Scientist: What is the target?

Colleague: An mRNA interferase from Chloroflexota, possibly just one domain of the protein.

Scientist: And the site?

Colleague: A surface of strands and loops that mixes aromatic, aliphatic and charged side chains. The structures and every binding verdict here come from computation, not from experiment.

Scientist: The target sequence is: MQTSDARKKISQGDVYWIPLEATSGSEPGYTHPHVVIQDNVFNRSRISTVVVCALTTNMKRAKAPGNVLLEAGEANLPRQSVVVVSQVSTVEKTQLGEYIGSLSGQRIDQILAGMQFLQSMTESREISDAEE

The starting binder, a nanobody numbered sequentially along its chain, is: QVQLVESGGGLVQAGGSLRLSCGASGTDFIIGPMGWYRQASGKQRELVASINIAGDTDYADSVKGRFTISRDNAKNTVYLQMNSLKPEDTAVYYCKARAYEDWRRTEYWGQGTQVTVSS

Predicted complex (target, then binder):
């Protein structure tokens, strides 16, 4: 569904609410914050999709290598949250819900480094410990 | 539980101005957009103006250039400055806020405040 906000610029590090799919059986109104990790070259292009990482309030996930712990107030998030660098997805730009806020450049660098760390790892034990 | 309280409505002559205020209580911070809707007698409730946490605004075509929405995030308050009022602006004005509590999207409405513009 397109709104007047559909033309808002999407930037790397922006955090958006993304509604849970109805097929998940979730109660209406559930939504889930995600940070845009896709480079702005692609965000500003004709490509219809963006690459995002999920956030969680499950603090056990802060222990997983590569994940990034965010403090309350960062990006206007009301609670501590963890960027789960293994939970990467591609979504249509039109599936982004409301803008929440933006992470600092330092946080973006940390997220990208955590993703690179996971992508260069050959040991599955660390990845399996991060599974929900 | 979030509660929204409007103020600033009343009777005004055409060409006049009013400033509506809406304060949110029951939460420290409203993350989602806040805004104003209006409902004239016998008509559907319609968007007047909205403003998100970043300050981006959206206005109904009928009020562009005459109305200005603003918000004070520290006070959980949204304002609507209404200039050059016309009789067709007569309506009950409702404050709306979208909150995200435990990652659940919830919409809250105020009780409404009457604005009457006489010719």
């Amino acid at each position: 569904m397109q709104t007047s906000d559909a033309r808002k610029k999407i930037s790397q590090g922006d955090v958006y609410w993304i509604p849970l799919e109805a097929t998940s059986g979730s109660e209406p109104g559930y939504t889930h914050p995600h940070v845009v990790i896709q480079d702005n070259v692609f965000n500003r292009s004709r490509i219809s999709t963006v690459v995002v990482c999920a956030l969680t309030t499950n603090m056990k996930r802060a222990k997983a290598p590569g994940n990034v712990l965010l403090e309350a107030g960062e990006a206007n998030l009301p609670r501590q949250s963890v960027v789960v660098v293994s939970q990467v997805s591609t979504v249509e730009k039109t599936q982004l819900g409301e803008y929440i806020g933006s992470l600092s450049g330092q946080r973006i660098d940390q997220i990208l480094a955590g993703m690179q760390f996971l992508q260069s790892m050959t040991e599955s034990r660390e990845i399996s410990d991060a599974e929900e | 539980q979030v509660q929204l309280v409007e103020s600033g409505g009343g009777l005004v002559q055409a060409g006049g101005s009013l400033r509506l205020s809406c304060g949110a209580s029951g939460t420290d911070f409203i993350i989602g957009p806040m805004g104003w809707y209006r409902q004239a007698s016998g008509k559907q409730r319609e968007l007047v103006a909205s403003i998100n946490i970043a300050g981006d605004t959206d206005y109904a075509d009928s009020v562009k250039g005459r109305f200005t929405i603003s918000r004070d995030n520290a006070k959980n308050t949204v304002y609507l400055q209404m200039n050059s009022l016309k009789p067709e602006d007569t309506a009950v004005y409702y404050c709306k806020a979208r909150a995200y509590e435990d990652w659940r999207r919830t919409e809250y409405w105020g009780q409404g405040t009457q604005v009457t513009v006489s010719s």

What happens with Asn52 to Asp in CDR2 and Trp103 to Gln in CDR3?

Colleague: That mutant is a poorer predicted binder, with no reliable pose. Asn52 has no steady contact, but Trp103 rests against target Trp17, His32, Pro33, Leu55, Thr56 and Thr57, and forms a backbone hydrogen bond with target Thr31. Glutamine probably cannot replace that broad ring, though the new charge at 52 may also count.

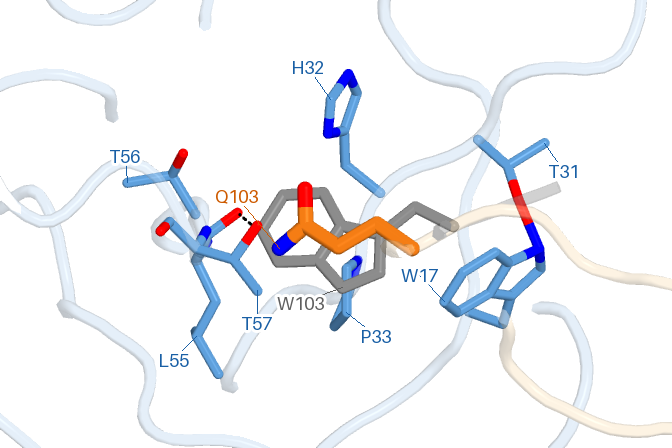
Trp103 to Gln near target Trp17, His32 and Pro33, with the old side chain gray, the new one orange and target residues blue. Each close-up shows one of several predicted models, with close polar atoms joined by dashes; only those that persist from model to model count as bonds in the text.

Scientist: What about Ile31 to Leu in CDR1, with Thr106 to Asn in CDR3?

Colleague: Predicted affinity increases, so this becomes the parent sequence for further substitutions. Residue 31 keeps target Pro78 and trades target Ile100 for Trp17, whose ring may suit leucine's shape. Residue 106 has no steady contact either way, and binder Asp102 loses its salt bridge to target Arg79. Leucine is the likelier contributor, but is not isolated.

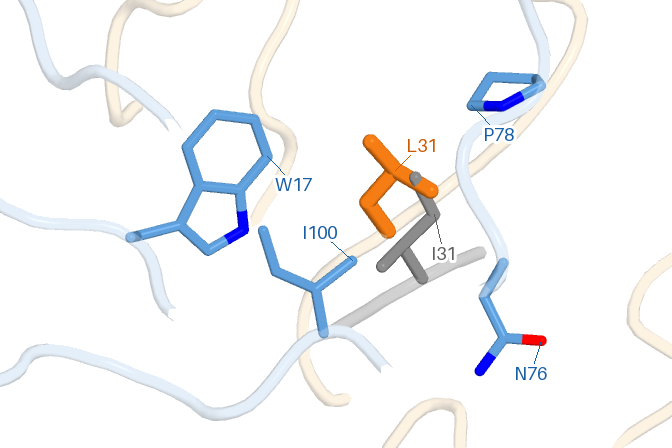
Ile31 to Leu beside target Trp17, Pro78 and Ile100.

Scientist: And Arg98 to Leu with Arg105 to Lys, both in CDR3?

Colleague: The mutant is far inferior by the score and cannot be placed with confidence. In the parent sequence Arg105 only grazes the target, whereas Arg98 forms a salt bridge with target Glu98. Leucine cannot pair with a carboxylate, which plausibly explains much of the loss.

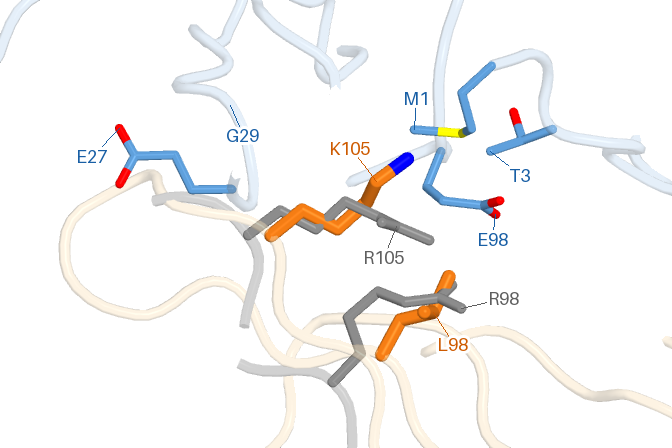
Arg98 to Leu and Arg105 to Lys, with target Glu27, Gly29 and Glu98.

Scientist: How do Ala54 to Leu in CDR2 and Tyr100 to Ile in CDR3 fare?

Colleague: Predicted affinity decreases sharply, and no dependable pose emerges. Binder Tyr100 lies against target Trp17 and Thr31 and hydrogen-bonds to target Glu98, while isoleucine has neither a ring nor a polar group. Leucine could also crowd target Tyr99, which Ala54 touches.

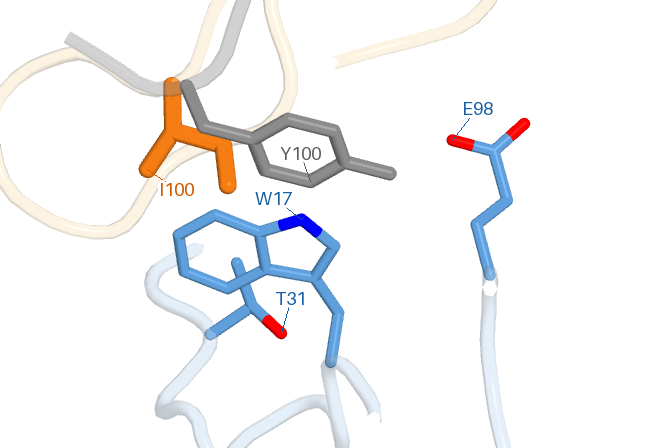
Tyr100 to Ile, overlaid on the parent pose, with target Trp17, Thr31 and Glu98.

Scientist: Suppose we combine Asp58 to Lys in CDR2 with Trp103 to Ile.

Colleague: That gives a much poorer predicted binder, its placement uncertain. Asp58 has no steady partner, so suspicion falls on losing Trp103 from target Trp17, His32 and Pro33. Hydrophobicity alone may not suffice there, although the charge reversal clouds the comparison.

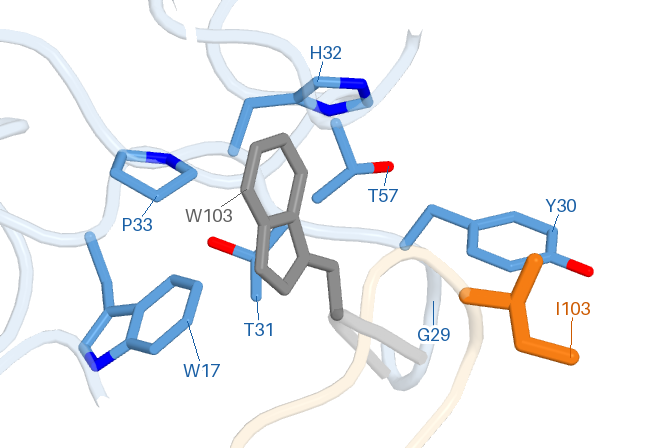
Trp103 to Ile, overlaid on the parent pose, with target Trp17, His32 and Pro33.

Scientist: What about Ile53 to Phe in CDR2, with Arg98 to Tyr?

Colleague: By the score it is far inferior, and the pose is unreliable. Tyrosine cannot reproduce the salt bridge to target Glu98, and phenylalanine adds bulk where Ile53 meets target Asn76. Either could be responsible.

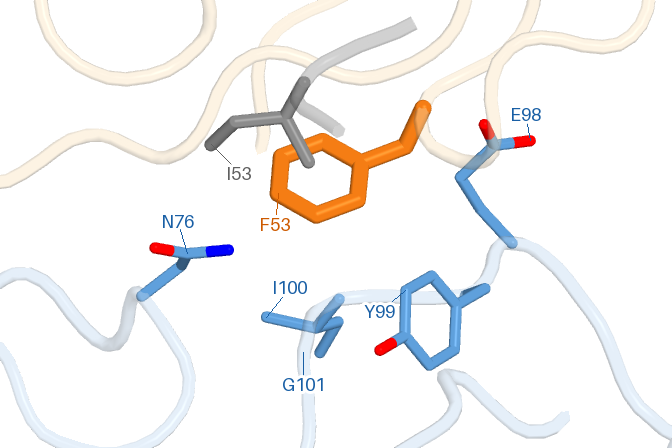
Ile53 to Phe near target Asn76, Tyr99 and Ile100.

Scientist: And Leu31 to Met with Tyr100 to His?

Colleague: This is a better predicted binder and becomes the parent sequence. Methionine keeps target Trp17 and Pro78. Histidine, also a polar ring, keeps target Trp17, Thr31 and the hydrogen bond to Glu98. Elsewhere, binder Arg105 gains packing against target Pro19 and Thr31 and a salt bridge to Glu21, while binder Trp103 loses target Leu55. The benefit may therefore be indirect.

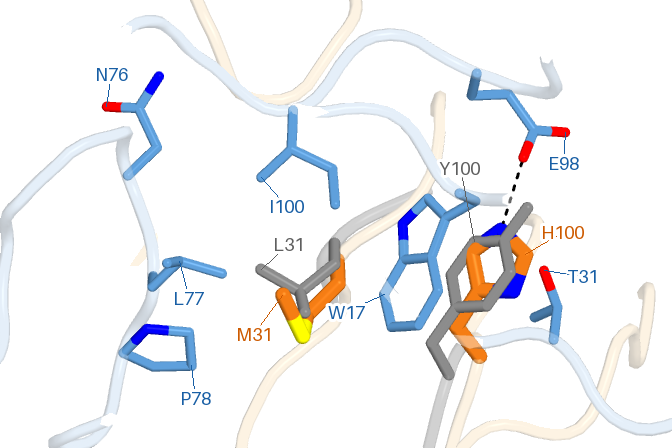
Leu31 to Met and Tyr100 to His, with target Trp17, Thr31, Pro78 and Glu98.

Scientist: What do Ile30 to Thr in CDR1 and Ile53 to Arg do?

Colleague: Predicted affinity decreases steeply, leaving no trustworthy pose. Ile30 has no steady contact, but Ile53 now sits against target Asn76 and Ile100. A long, charged arginine may be a poor match for that partly nonpolar spot.

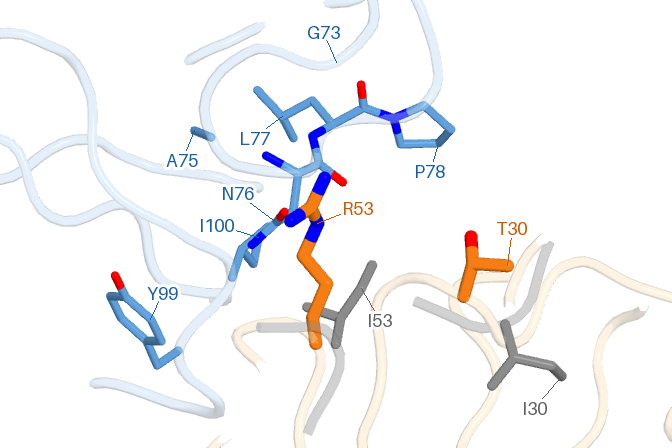
Ile30 to Thr and Ile53 to Arg, overlaid on the parent pose, with target Asn76, Pro78 and Ile100.

Scientist: And Ile53 to Arg paired with Met31 to Ile?

Colleague: It is a far poorer predicted binder. The pose shifts, and Arg53 swaps its packing for a hydrogen bond to the backbone of target Ile100. Binder residue 31 loses target Trp17 and Pro78, and binder His100 hydrogen-bonds to target Trp17 and Thr31 instead of Glu98. The new bonds apparently do not make up for the lost contacts.

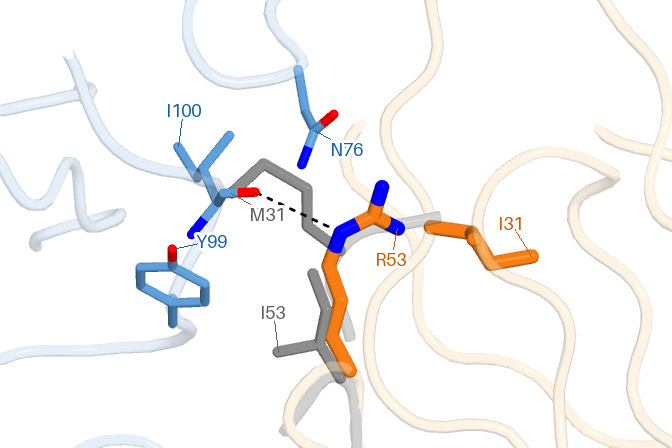
Ile53 to Arg and Met31 to Ile, with the parent overlaid on the new pose, near target Asn76, Tyr99 and Ile100.

Scientist: What if Ile53 to Arg accompanies His100 to Tyr?

Colleague: That mutant is also far inferior by the score. Tyrosine retains histidine's contacts. Arg53 touches target Asn76 and Pro78 and bonds to the Asn76 backbone, but loses target Ile100, while binder Arg105 loses target Pro19 and Glu21. With Arg53 common to these losses, it is the likely cause.

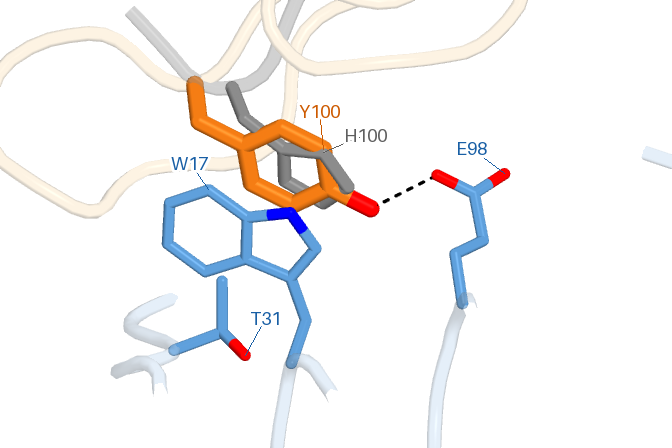
His100 to Tyr beside target Trp17, Thr31 and Glu98.

Scientist: How about Ser50 to Val in CDR2, with Arg105 to His?

Colleague: Predicted affinity decreases greatly, and the binder finds no convincing position. Histidine is shorter than arginine and mostly neutral, so it would struggle to keep the salt bridge to target Glu21. Ser50 has no steady target contact, but valine there might disturb the nanobody itself.

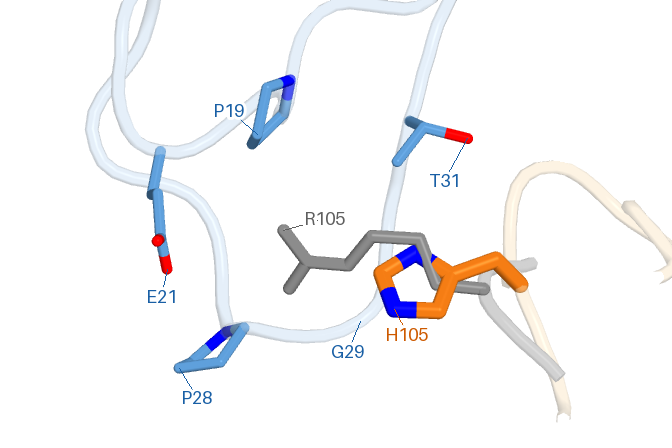
Arg105 to His near target Pro19, Glu21 and Thr31.

Scientist: And Pro33 to Thr in CDR1, with His100 to Tyr?

Colleague: The mutant is superior by the score and becomes the parent sequence. Binder Pro33 merely leans on target Glu98, whereas threonine hydrogen-bonds to it through both backbone and side chain, which proline cannot do. Tyr100 keeps its bond to that glutamate and adds packing against it. Binder Met31 gains target Ile100, though binder Asp28 loses a salt bridge to target Arg79. Better pairing of Glu98 plausibly explains the gain, with neither substitution isolated.

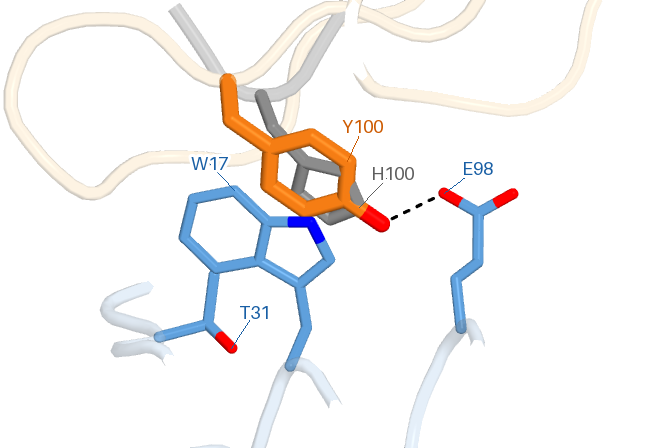
His100 to Tyr with target Trp17, Thr31 and Glu98.

Scientist: What comes of Gly32 to Glu in CDR1, with Tyr100 to Gly?

Colleague: A much poorer predicted binder, without a credible pose. Glycine at 100 removes the ring that meets target Trp17 and the hydroxyl that can bond to Glu98. Binder Gly32 just brushes that glutamate, so an acid there may also be repelled.

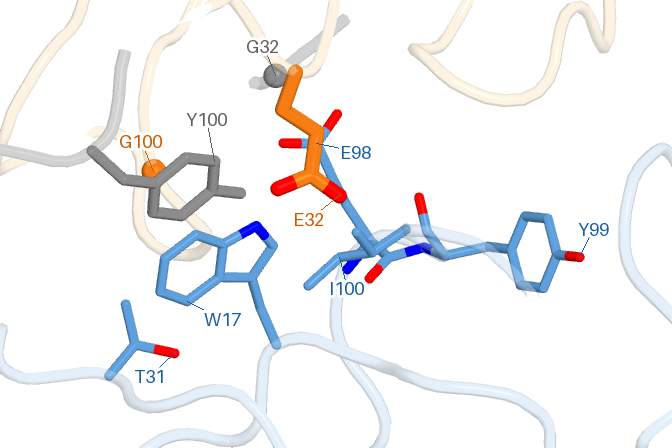
Gly32 to Glu and Tyr100 to Gly, overlaid on the parent pose, with target Trp17, Thr31 and Glu98.

Scientist: And Asp56 to Glu in CDR2, with Trp103 to Phe?

Colleague: Predicted affinity is about unchanged, so the parent sequence stays. Residue 56 exchanges a salt bridge with target Arg7 for packing against target Tyr99. Phe103 loses target Trp17 and Pro33 but keeps His32 and the backbone bond to Thr31. A smaller aromatic ring seems adequate, unless the substitutions offset each other.

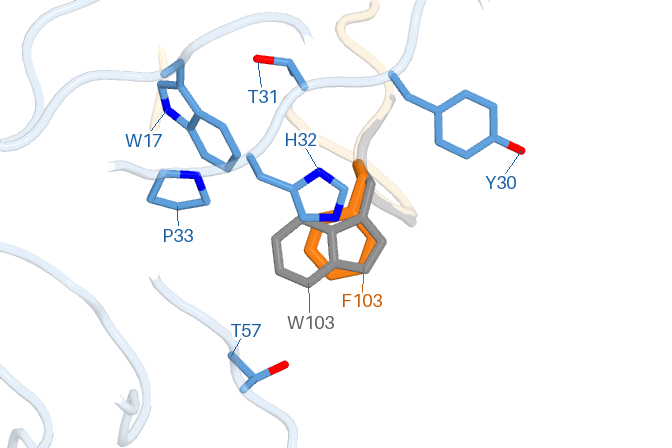
Trp103 to Phe near target Trp17, Thr31, His32 and Pro33.

Scientist: What about Thr57 to Val in CDR2, with Trp103 to Ile?

Colleague: It is far inferior by the score, and its pose is doubtful. Binder Thr57 has no steady contact. Isoleucine at 103 now fares badly with different partner substitutions, suggesting that the surface around target His32 prefers a flat ring to a branched chain.

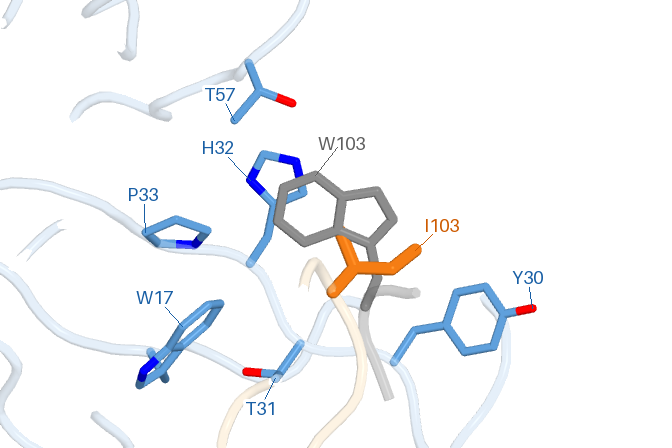
Trp103 to Ile with target Trp17, His32 and Pro33.

Scientist: And Tyr100 to Phe with Arg104 to Lys in CDR3?

Colleague: Predicted affinity decreases substantially. Both side chains keep their packing, but Phe100 lacks the hydroxyl that bonds to target Glu98, and Lys104 loses arginine's hydrogen bond to target Tyr30. These polar links appear to matter, though their shares cannot be separated.

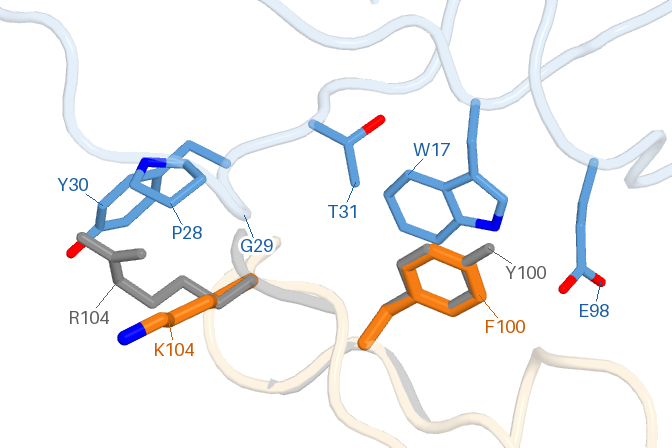
Tyr100 to Phe and Arg104 to Lys, with target Trp17, Tyr30 and Glu98.

Scientist: How do Asn52 to Ser and Asp56 to Gly compare?

Colleague: They make a poorer predicted binder. Serine gives up a faint touch on target Tyr99, and glycine loses the salt bridge to target Arg7. Glu56 loses that bridge without an evident penalty, so the trouble may be having no contact at 56, or a looser CDR2.

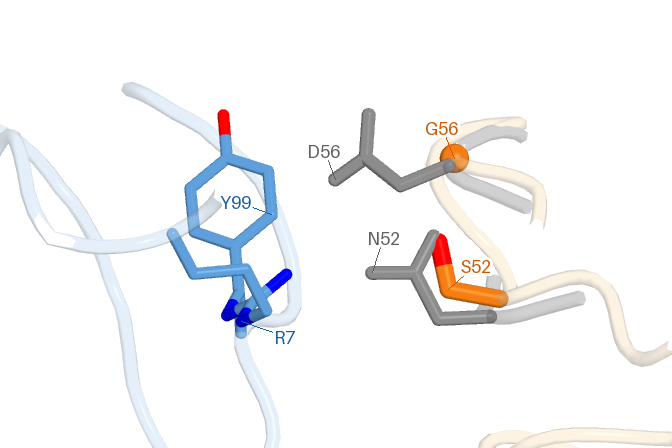
Asn52 to Ser and Asp56 to Gly, with target Arg7 and Tyr99.

Scientist: And Phe29 to Trp in CDR1, with Thr57 to Ile?

Colleague: The mutant is roughly level by the score, and the parent sequence is kept. The pose shifts: Trp29 only skims target Pro78, where phenylalanine packs, and Ile57 grazes target Arg7. Binder Met31 loses its packing, but binder Ile30 gains target Trp17, Leu77 and Pro78, perhaps compensating.

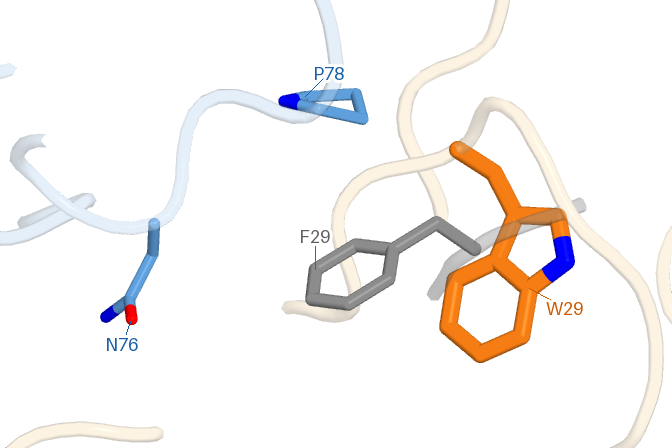
Phe29 to Trp near target Asn76 and Pro78.

Scientist: Which design is best overall?

Colleague: The one carrying Ile31 to Met, Pro33 to Thr and Thr106 to Asn. It is a far better predicted binder than the starting design, with a moderately confident interface.

Its sequence is: QVQLVESGGGLVQAGGSLRLSCGASGTDFIMGTMGWYRQASGKQRELVASINIAGDTDYADSVKGRFTISRDNAKNTVYLQMNSLKPEDTAVYYCKARAYEDWRRNEYWGQGTQVTVSS

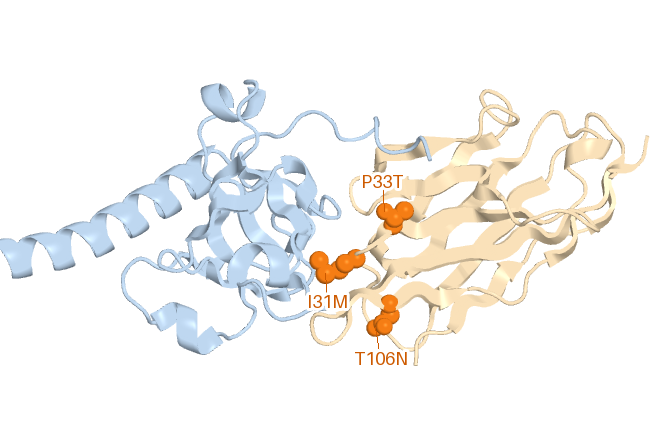
The whole final complex, with the target pale blue, the binder pale orange and side chains that differ from the start as orange spheres.

Scientist: So what does this target want from a binder?

Colleague: The predictions favor surrounding target Glu98 with polar partners: binder Arg98 for charge, Thr33 for hydrogen bonds, and a hydrogen-bonding ring, tyrosine or histidine, at 100. They favor an aromatic residue at binder 103 against target His32, and nonpolar side chains such as Phe29, Met31 and Ile53 over target Trp17, Pro78 and Ile100. Binder Arg104, beside target Tyr30, and Arg105 look worth keeping, as does an acidic side chain at 56.

Because the substitutions come in pairs, each preference is an inference. The predictions most consistently disfavor arginine at binder 53, uncharged replacements for Arg98, nonaromatic residues at 103, and side chains at 100 that cannot hydrogen-bond to the target's glutamate.